# Mutating a nanobody against YoeB

The target is the bacterial putative mRNA interferase YoeB: MYPIHLSKKAVKDIASLRKENPKYAAKLWDLILDIFKHPFTGIGEPEALKGDLRGWWSRRITQKHRLVYRIKNEVLEIASCYGHYGDK

The starting nanobody, numbered sequentially along its chain, is: QVQLVESGGGSVQPGGSLRLSCVVSGYTDSILLVGWFRQVPGKGLEWVSGIIRVFDITYYADSVKGRFTISQDNAKNTVYLQMNSLKPEDTAMYYCAAGRGISFGRENYDYWGKGTQVTVSS

A model of the two together, with the target as the first chain:
């Protein structure tokens, strides 16, 4: 459906998720597939981000890991998927 | 530029095995999908197997499931197709392809190798 663009950070983050627990990478894949069905609703508690991340969205992978993404020009851009974007 | 070079083709008797290699040079972080296609002369291109590179998720056509295994070595930028229990019907030119999508239709592959011949005959 959409092409996917992974940032350099996102590539490293996927490797980190797989190393920590393969189920986390599997969950990320489920989120990506759900985004293709409905980009801004669905599993993982989709949330529009604020401030410096305005225009980006998040979905929950785990309690501590979030997928940060956007749809731009019919491309799914993934910025990061390891850790939490709003640390604090 | 992204280039793909296949190797490992050859002739084998039914029931035999071959391992194909696809070396990808010029890799970009946007290349998610690597797959194998095959073509019998006079017939259309058939998807065989694919791998979603960064997730290490693999898929197979029903005709090869259980007999073929796709794998990768990212340190060597190489994707492999282990072909076991080969049948005369597996005789074809095998092509490696790479793309940015996650679906396995031919249109989602931007880069193609020149192919390696596999011949299965007694």
């Amino acid at each position: 459906m959409y092409p996917i663009h992974l940032s350099k950070k996102a590539v490293k983050d996927i490797a980190s998720l797989r190393k920590e627990n393969p189920k986390y990478a599997a969950k990320l894949w489920d989120l990506i597939l759900d985004i293709f069905k409905h980009p801004f609703t669905g599993i993982g508690e989709p949330e529009a981000l604020k401030g410096d991340l305005r225009g980006w969205w998040s979905r929950r992978i785990t309690q501590k890991h979030r997928l940060v993404y956007r749809i731009k020009n019919e491309v799914l851009e993934i910025a990061s998927c390891y850790g939490h974007y709003g640390d604090k | 530029q992204v280039q793909l070079v296949e190797s490992g083709g050859g002739s084998v008797q039914p029931g035999g095995s071959l391992r194909l290699s696809c070396v990808v040079s010029g890799y970009t972080d946007s290349i998610l999908l690597v797959g194998w296609f095959r073509q019998v002369p006079g017939k259309g291109l058939e998807w065989v197997s694919g791998i979603i590179r960064v997730f290490d998720i693999t898929y197979y056509a029903d005709s090869v499931k259980g007999r073929f295994t796709i794998s990768q070595d990212n340190a060597k930028n190489t994707v492999y197709l282990q072909m076991n229990s080969l049948k005369p019907e597996d005789t074809a030119m095998y092509y490696c392809a790479a793309g940015r999508g996650i679906s396995f239709g031919r249109e989602n592959y931007d880069y193609w190798g020149k192919g390696t011949q596999v011949t299965v005959s007694s």

All complexes shown are computer models, and the binding outcomes are predictions drawn from them, not measurements.

## Step 1: N108Y

Problem: The starting binder has no reliable placement on the target, so its CDR3 residue N108 has no assignable contacts. What does tyrosine do here?

Solution: Predicted affinity is essentially unchanged, and the starting design remains the baseline. The placement is still uncertain.

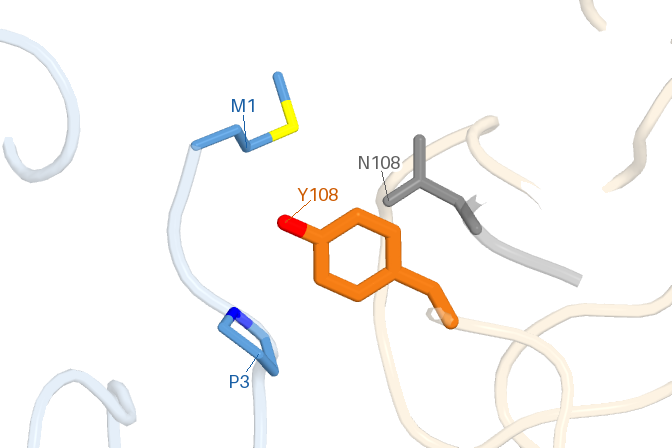
N108Y near target M1 and P3, with the old side chain gray, the new one orange and target residues blue. These views use one predicted model apiece and draw its polar contacts as dashes; the description keeps to bonds found in a majority of the models.

## Step 2: F55D + D56Y

Problem: These CDR2 neighbors also lack defined partners. What follows from reversing their aromatic and acidic characters?

Solution: The calculation disfavors the pair, which is dropped. Neither model is settled enough for contacts to explain why.

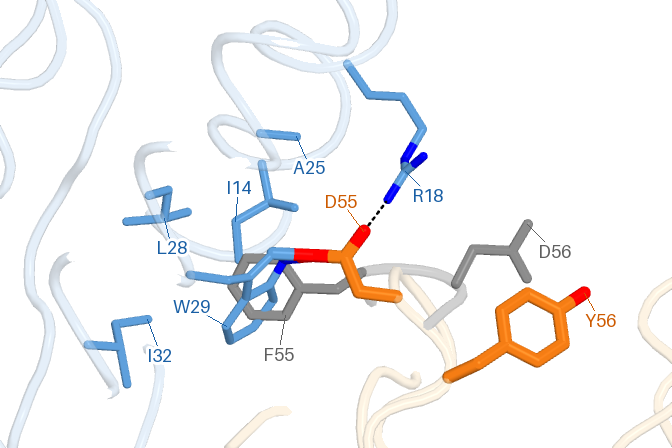
F55D + D56Y with target I14, R18, A25, L28, W29 and I32.

## Step 3: I57P

Problem: Binder I57, in CDR2, has no dependable contacts in the baseline. How does a rigid proline compare?

Solution: It makes little predicted difference and is not kept. P57 lies against target W29, but that contact brings no evident advantage.

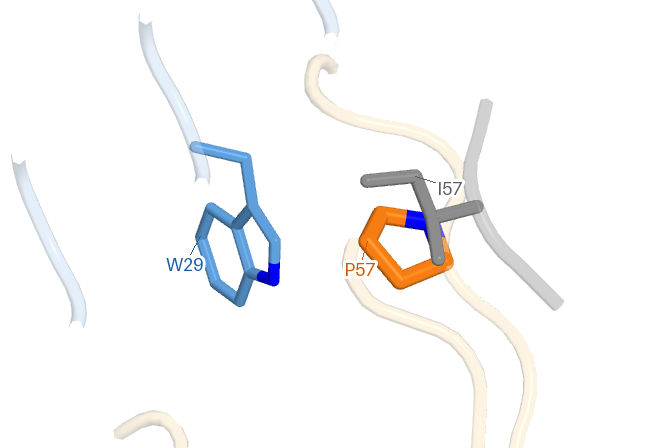
I57P beside target W29.

## Step 4: G101L

Problem: Binder G101, in CDR3, has no side chain and no established partner. What happens with leucine?

Solution: The mutation is expected to enhance affinity and enters the baseline. L101 packs against target P3 and H5. Covering these rings with a nonpolar side chain probably helps anchor the loop.

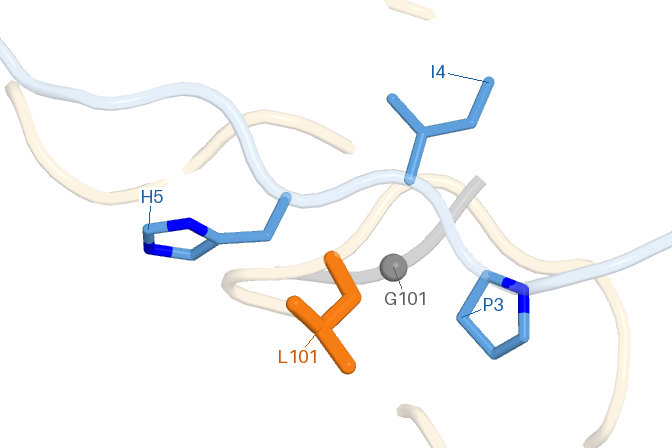
G101L near target P3, I4 and H5, with the old binder laid onto the new pose.

## Step 5: N108Y

Problem: With L101 in place, binder N108 just grazes target P3. How does tyrosine fare in this setting?

Solution: This time the calculation favors it, and it is carried forward. Y108 rests on P3, and aromatic rings generally pair well with proline. The contrast with step 1 suggests that L101 must first position the loop.

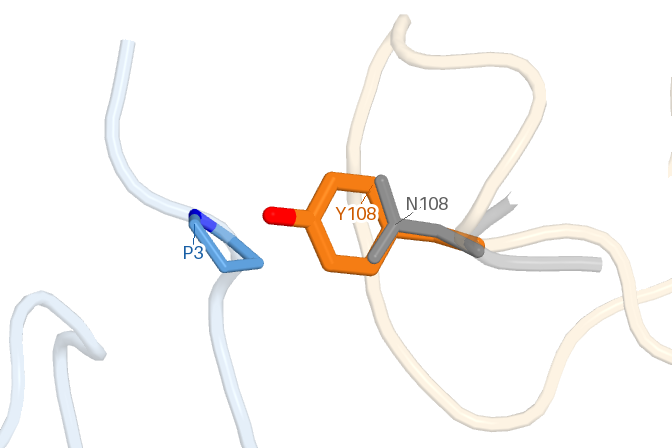
N108Y beside target P3.

## Step 6: L32F

Problem: Binder L32, in CDR1, contacts target L6. What is the effect of phenylalanine?

Solution: It is expected to reduce affinity sharply, so leucine stays. F32 reaches target V11 as well as L6, so lost contact is not the explanation. The broad, rigid ring may fit this space poorly.

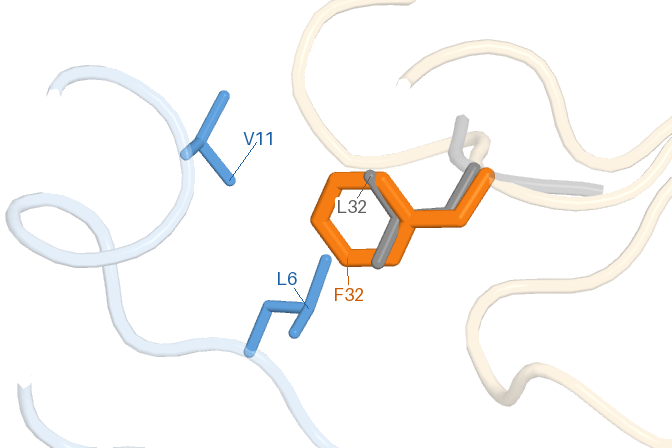
L32F with target L6 and V11.

## Step 7: G105A + E107R

Problem: Neither of these CDR3 residues touches the target consistently. Do an added methyl group and a reversed charge matter?

Solution: The pair is favored by the calculation and joins the baseline. Neither new residue makes steady contact, and binder F104 loses its packing against target M1. Loop shape or overall charge might be responsible, but the contacts do not explain the gain, and neither mutation can be credited alone.

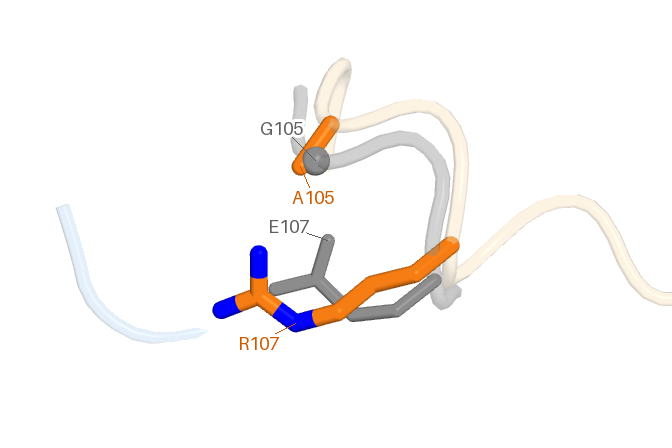
G105A + E107R, with no target residue close enough to draw.

## Step 8: F55R + L101E

Problem: Binder F55 sits among I14, L28, W29 and I32 on the target's helices, while binder L101 covers P3 and H5. What if both become charged?

Solution: A large loss of affinity is predicted, and the pair is discarded. The binder no longer docks in a reliable position. Charged groups are costly to bury on largely nonpolar surfaces, which could apply to either site or both.

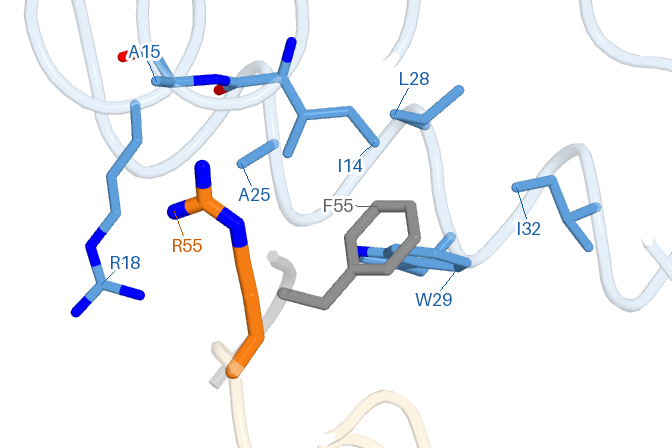
F55R amid target residues including I14, L28, W29 and I32.

## Step 9: D56E + L101R

Problem: Binder D56 only brushes target R18, and binder L101 meets P3 and H5. How do a longer acid and an arginine perform?

Solution: Together they are expected to reduce affinity, so the baseline stands. E56 packs against R18 and forms a salt bridge with it, but R101 keeps only P3, and binder I102 loses target L6. The lost packing plausibly outweighs the new charge pair.

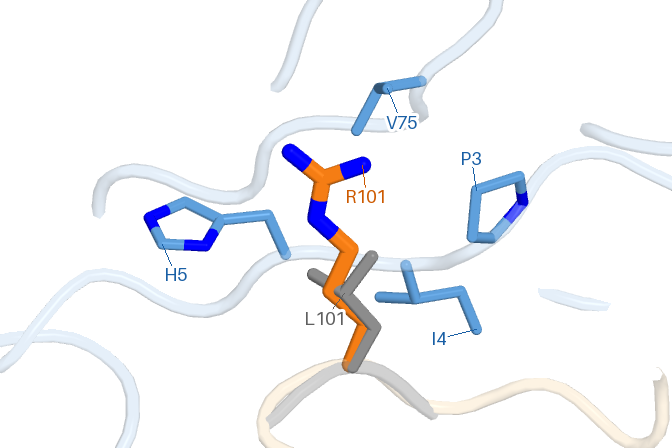
L101R with target P3, I4, H5 and V75.

## Step 10: T28V

Problem: Binder T28, in CDR1, has no lasting target contact. What comes of exchanging its hydroxyl for a methyl?

Solution: The calculation shows no real preference, and threonine is retained. V28 does not engage the target either, which probably explains the indifference.

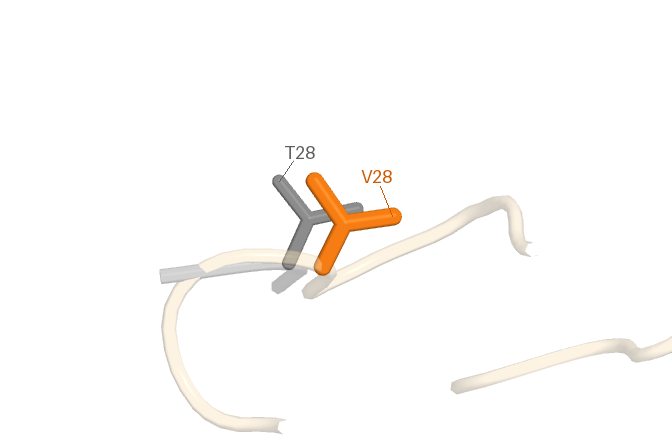
T28V, with no target residue within drawing range.

## Step 11: I57V + I102V

Problem: Binder I57 touches target W29. In CDR3, I102 packs against target I4 and L6 and shares a backbone-to-backbone hydrogen bond with I4. What if each isoleucine loses a carbon?

Solution: The pair is strongly disfavored by the calculation and set aside. V57 still meets W29, and V102 keeps both interactions with I4 but no longer reaches L6. That points to side-chain length at position 102, although the two mutations are not tested separately.

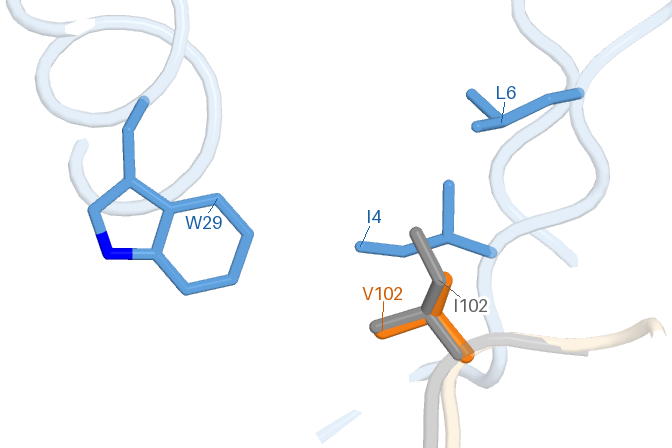
I102V with target I4, L6 and W29.

## Step 12: R106I

Problem: Binder R106, in CDR3, has no regular partner on the target. How does a nonpolar replacement fare?

Solution: Expected affinity stays about level, and the baseline is unchanged. I106 finds no partner either, so its hydrophobic surface apparently adds nothing to the interface.

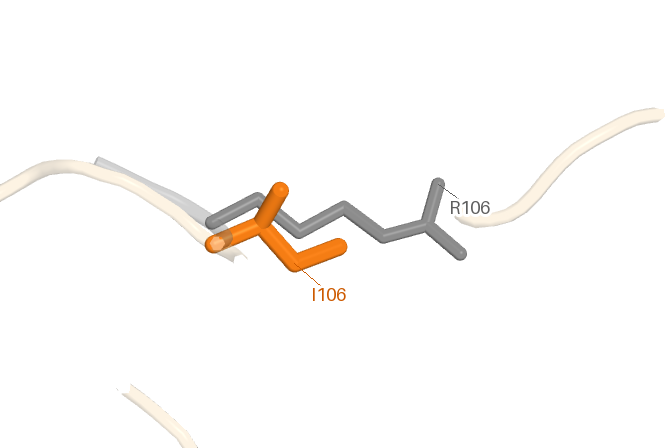
R106I, with no target residue near enough to show.

## Step 13: L33S

Problem: Binder L33, in CDR1, makes no sustained target contact. What does a small, polar serine do?

Solution: The mutation is roughly neutral in the calculation and is not adopted. S33 stays off the interface. Binder F104 regains target M1, a contact that seems to count for little.

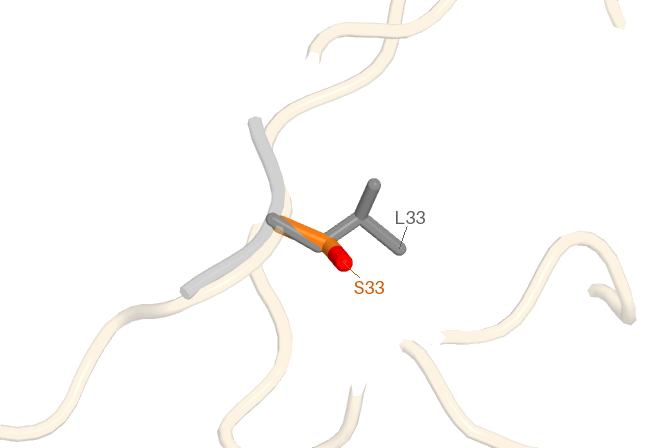
L33S, with no target residue close enough to appear.

## Step 14: I52S

Problem: Binder I52, in CDR2, leans on target W29. What does serine do here?

Solution: Affinity is expected to fall steeply, so isoleucine remains. S52 has no stable target contact, and binder I102 loses L6. Binder V54, Y59 and F104 pick up target L6, W29 and M1, respectively. These shifts suggest that nonpolar bulk at position 52 helps seat the whole interface.

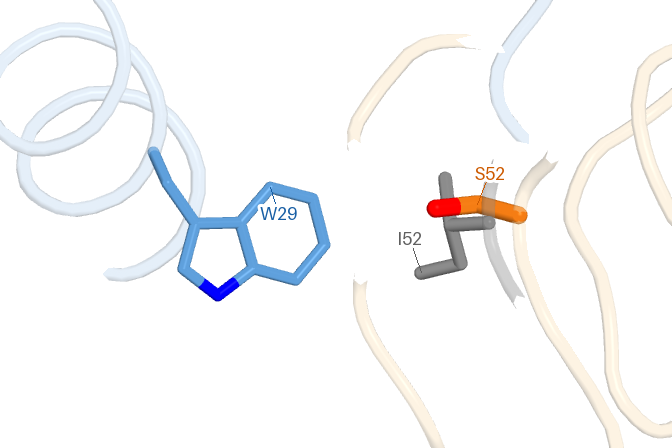
I52S beside target W29.

## Step 15: L101F

Problem: Binder L101 lies across target P3 and H5. How does an aromatic ring compare?

Solution: The two are about equal in predicted affinity, and leucine is kept. F101 preserves both contacts and adds target V75. The site appears to accept either hydrophobic residue without rewarding extra reach.

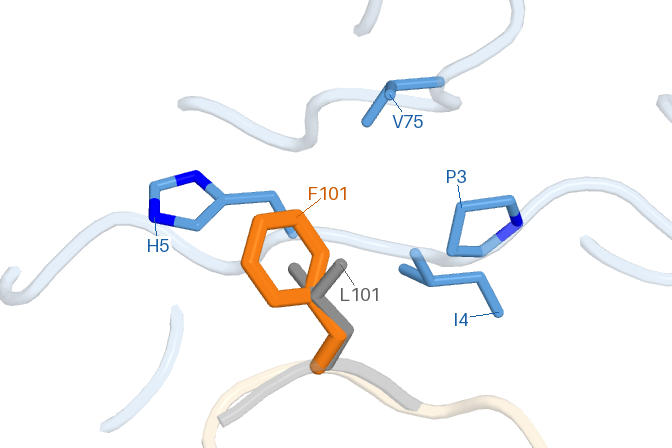
L101F with target P3, I4, H5 and V75.

## Step 16: L32R + Y109F

Problem: Binder L32 contacts target L6, while Y109 in CDR3 has no steady partner. What results from introducing a charge at one and removing a hydroxyl from the other?

Solution: The pair is expected to enhance affinity and is kept. R32 packs against target L6 and V11 and hydrogen-bonds to the L6 backbone, while binder Y59 gains contact with target W29. Unlike phenylalanine, arginine may bend to fit while offering a polar tip. F109 makes no consistent contact, but its contribution cannot be excluded.

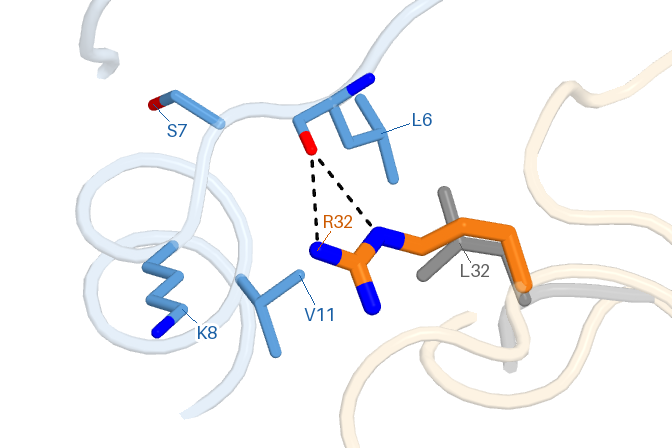
L32R with target L6, S7, K8 and V11.

## What this target wants from a binder

The best design overall carries L32R + G101L + G105A + E107R + N108Y + Y109F: QVQLVESGGGSVQPGGSLRLSCVVSGYTDSIRLVGWFRQVPGKGLEWVSGIIRVFDITYYADSVKGRFTISQDNAKNTVYLQMNSLKPEDTAMYYCAAGRLISFARRYFDYWGKGTQVTVSS

Its interface is modeled with confidence, and the calculation favors it over the start by a wide margin.

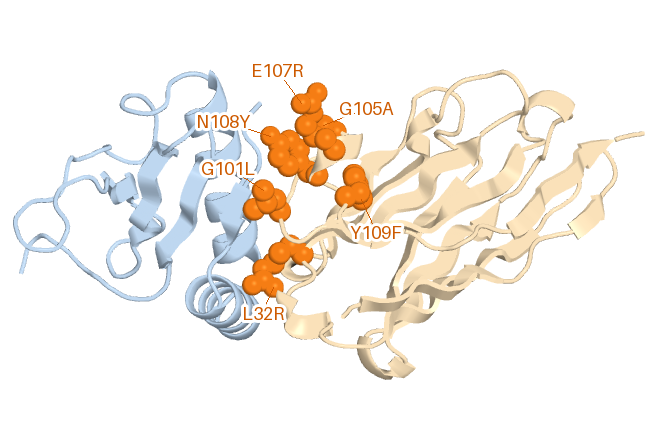
The final complex, with the target pale blue, the binder pale orange and side chains that differ from the start as orange spheres.

The predictions favor covering two largely nonpolar regions. Along the target's N-terminal segment, binder position 101 suits leucine or phenylalanine against P3 and H5, with binder S103 and Y108 also meeting P3. Binder I102 pairs with the backbone of target I4 and reaches L6. At position 32, a flexible side chain appears preferable, with arginine bonding to the L6 backbone.

On the target's helices, the favored design uses hydrophobic and aromatic CDR2 residues. Binder I52, F55, I57 and Y59 gather around target W29, with Y59 adding a hydrogen bond and F55 extending to I14, L28 and I32. Binder V54 covers target V11 and I14 and makes a backbone hydrogen bond to R18.

The predictions argue against phenylalanine at binder position 32 and serine at 52. On the evidence of paired mutations, they also discourage charge at 55 or 101 and shortening 57 and 102 together. Overall, they favor preserving this packing over trading it for new contacts elsewhere.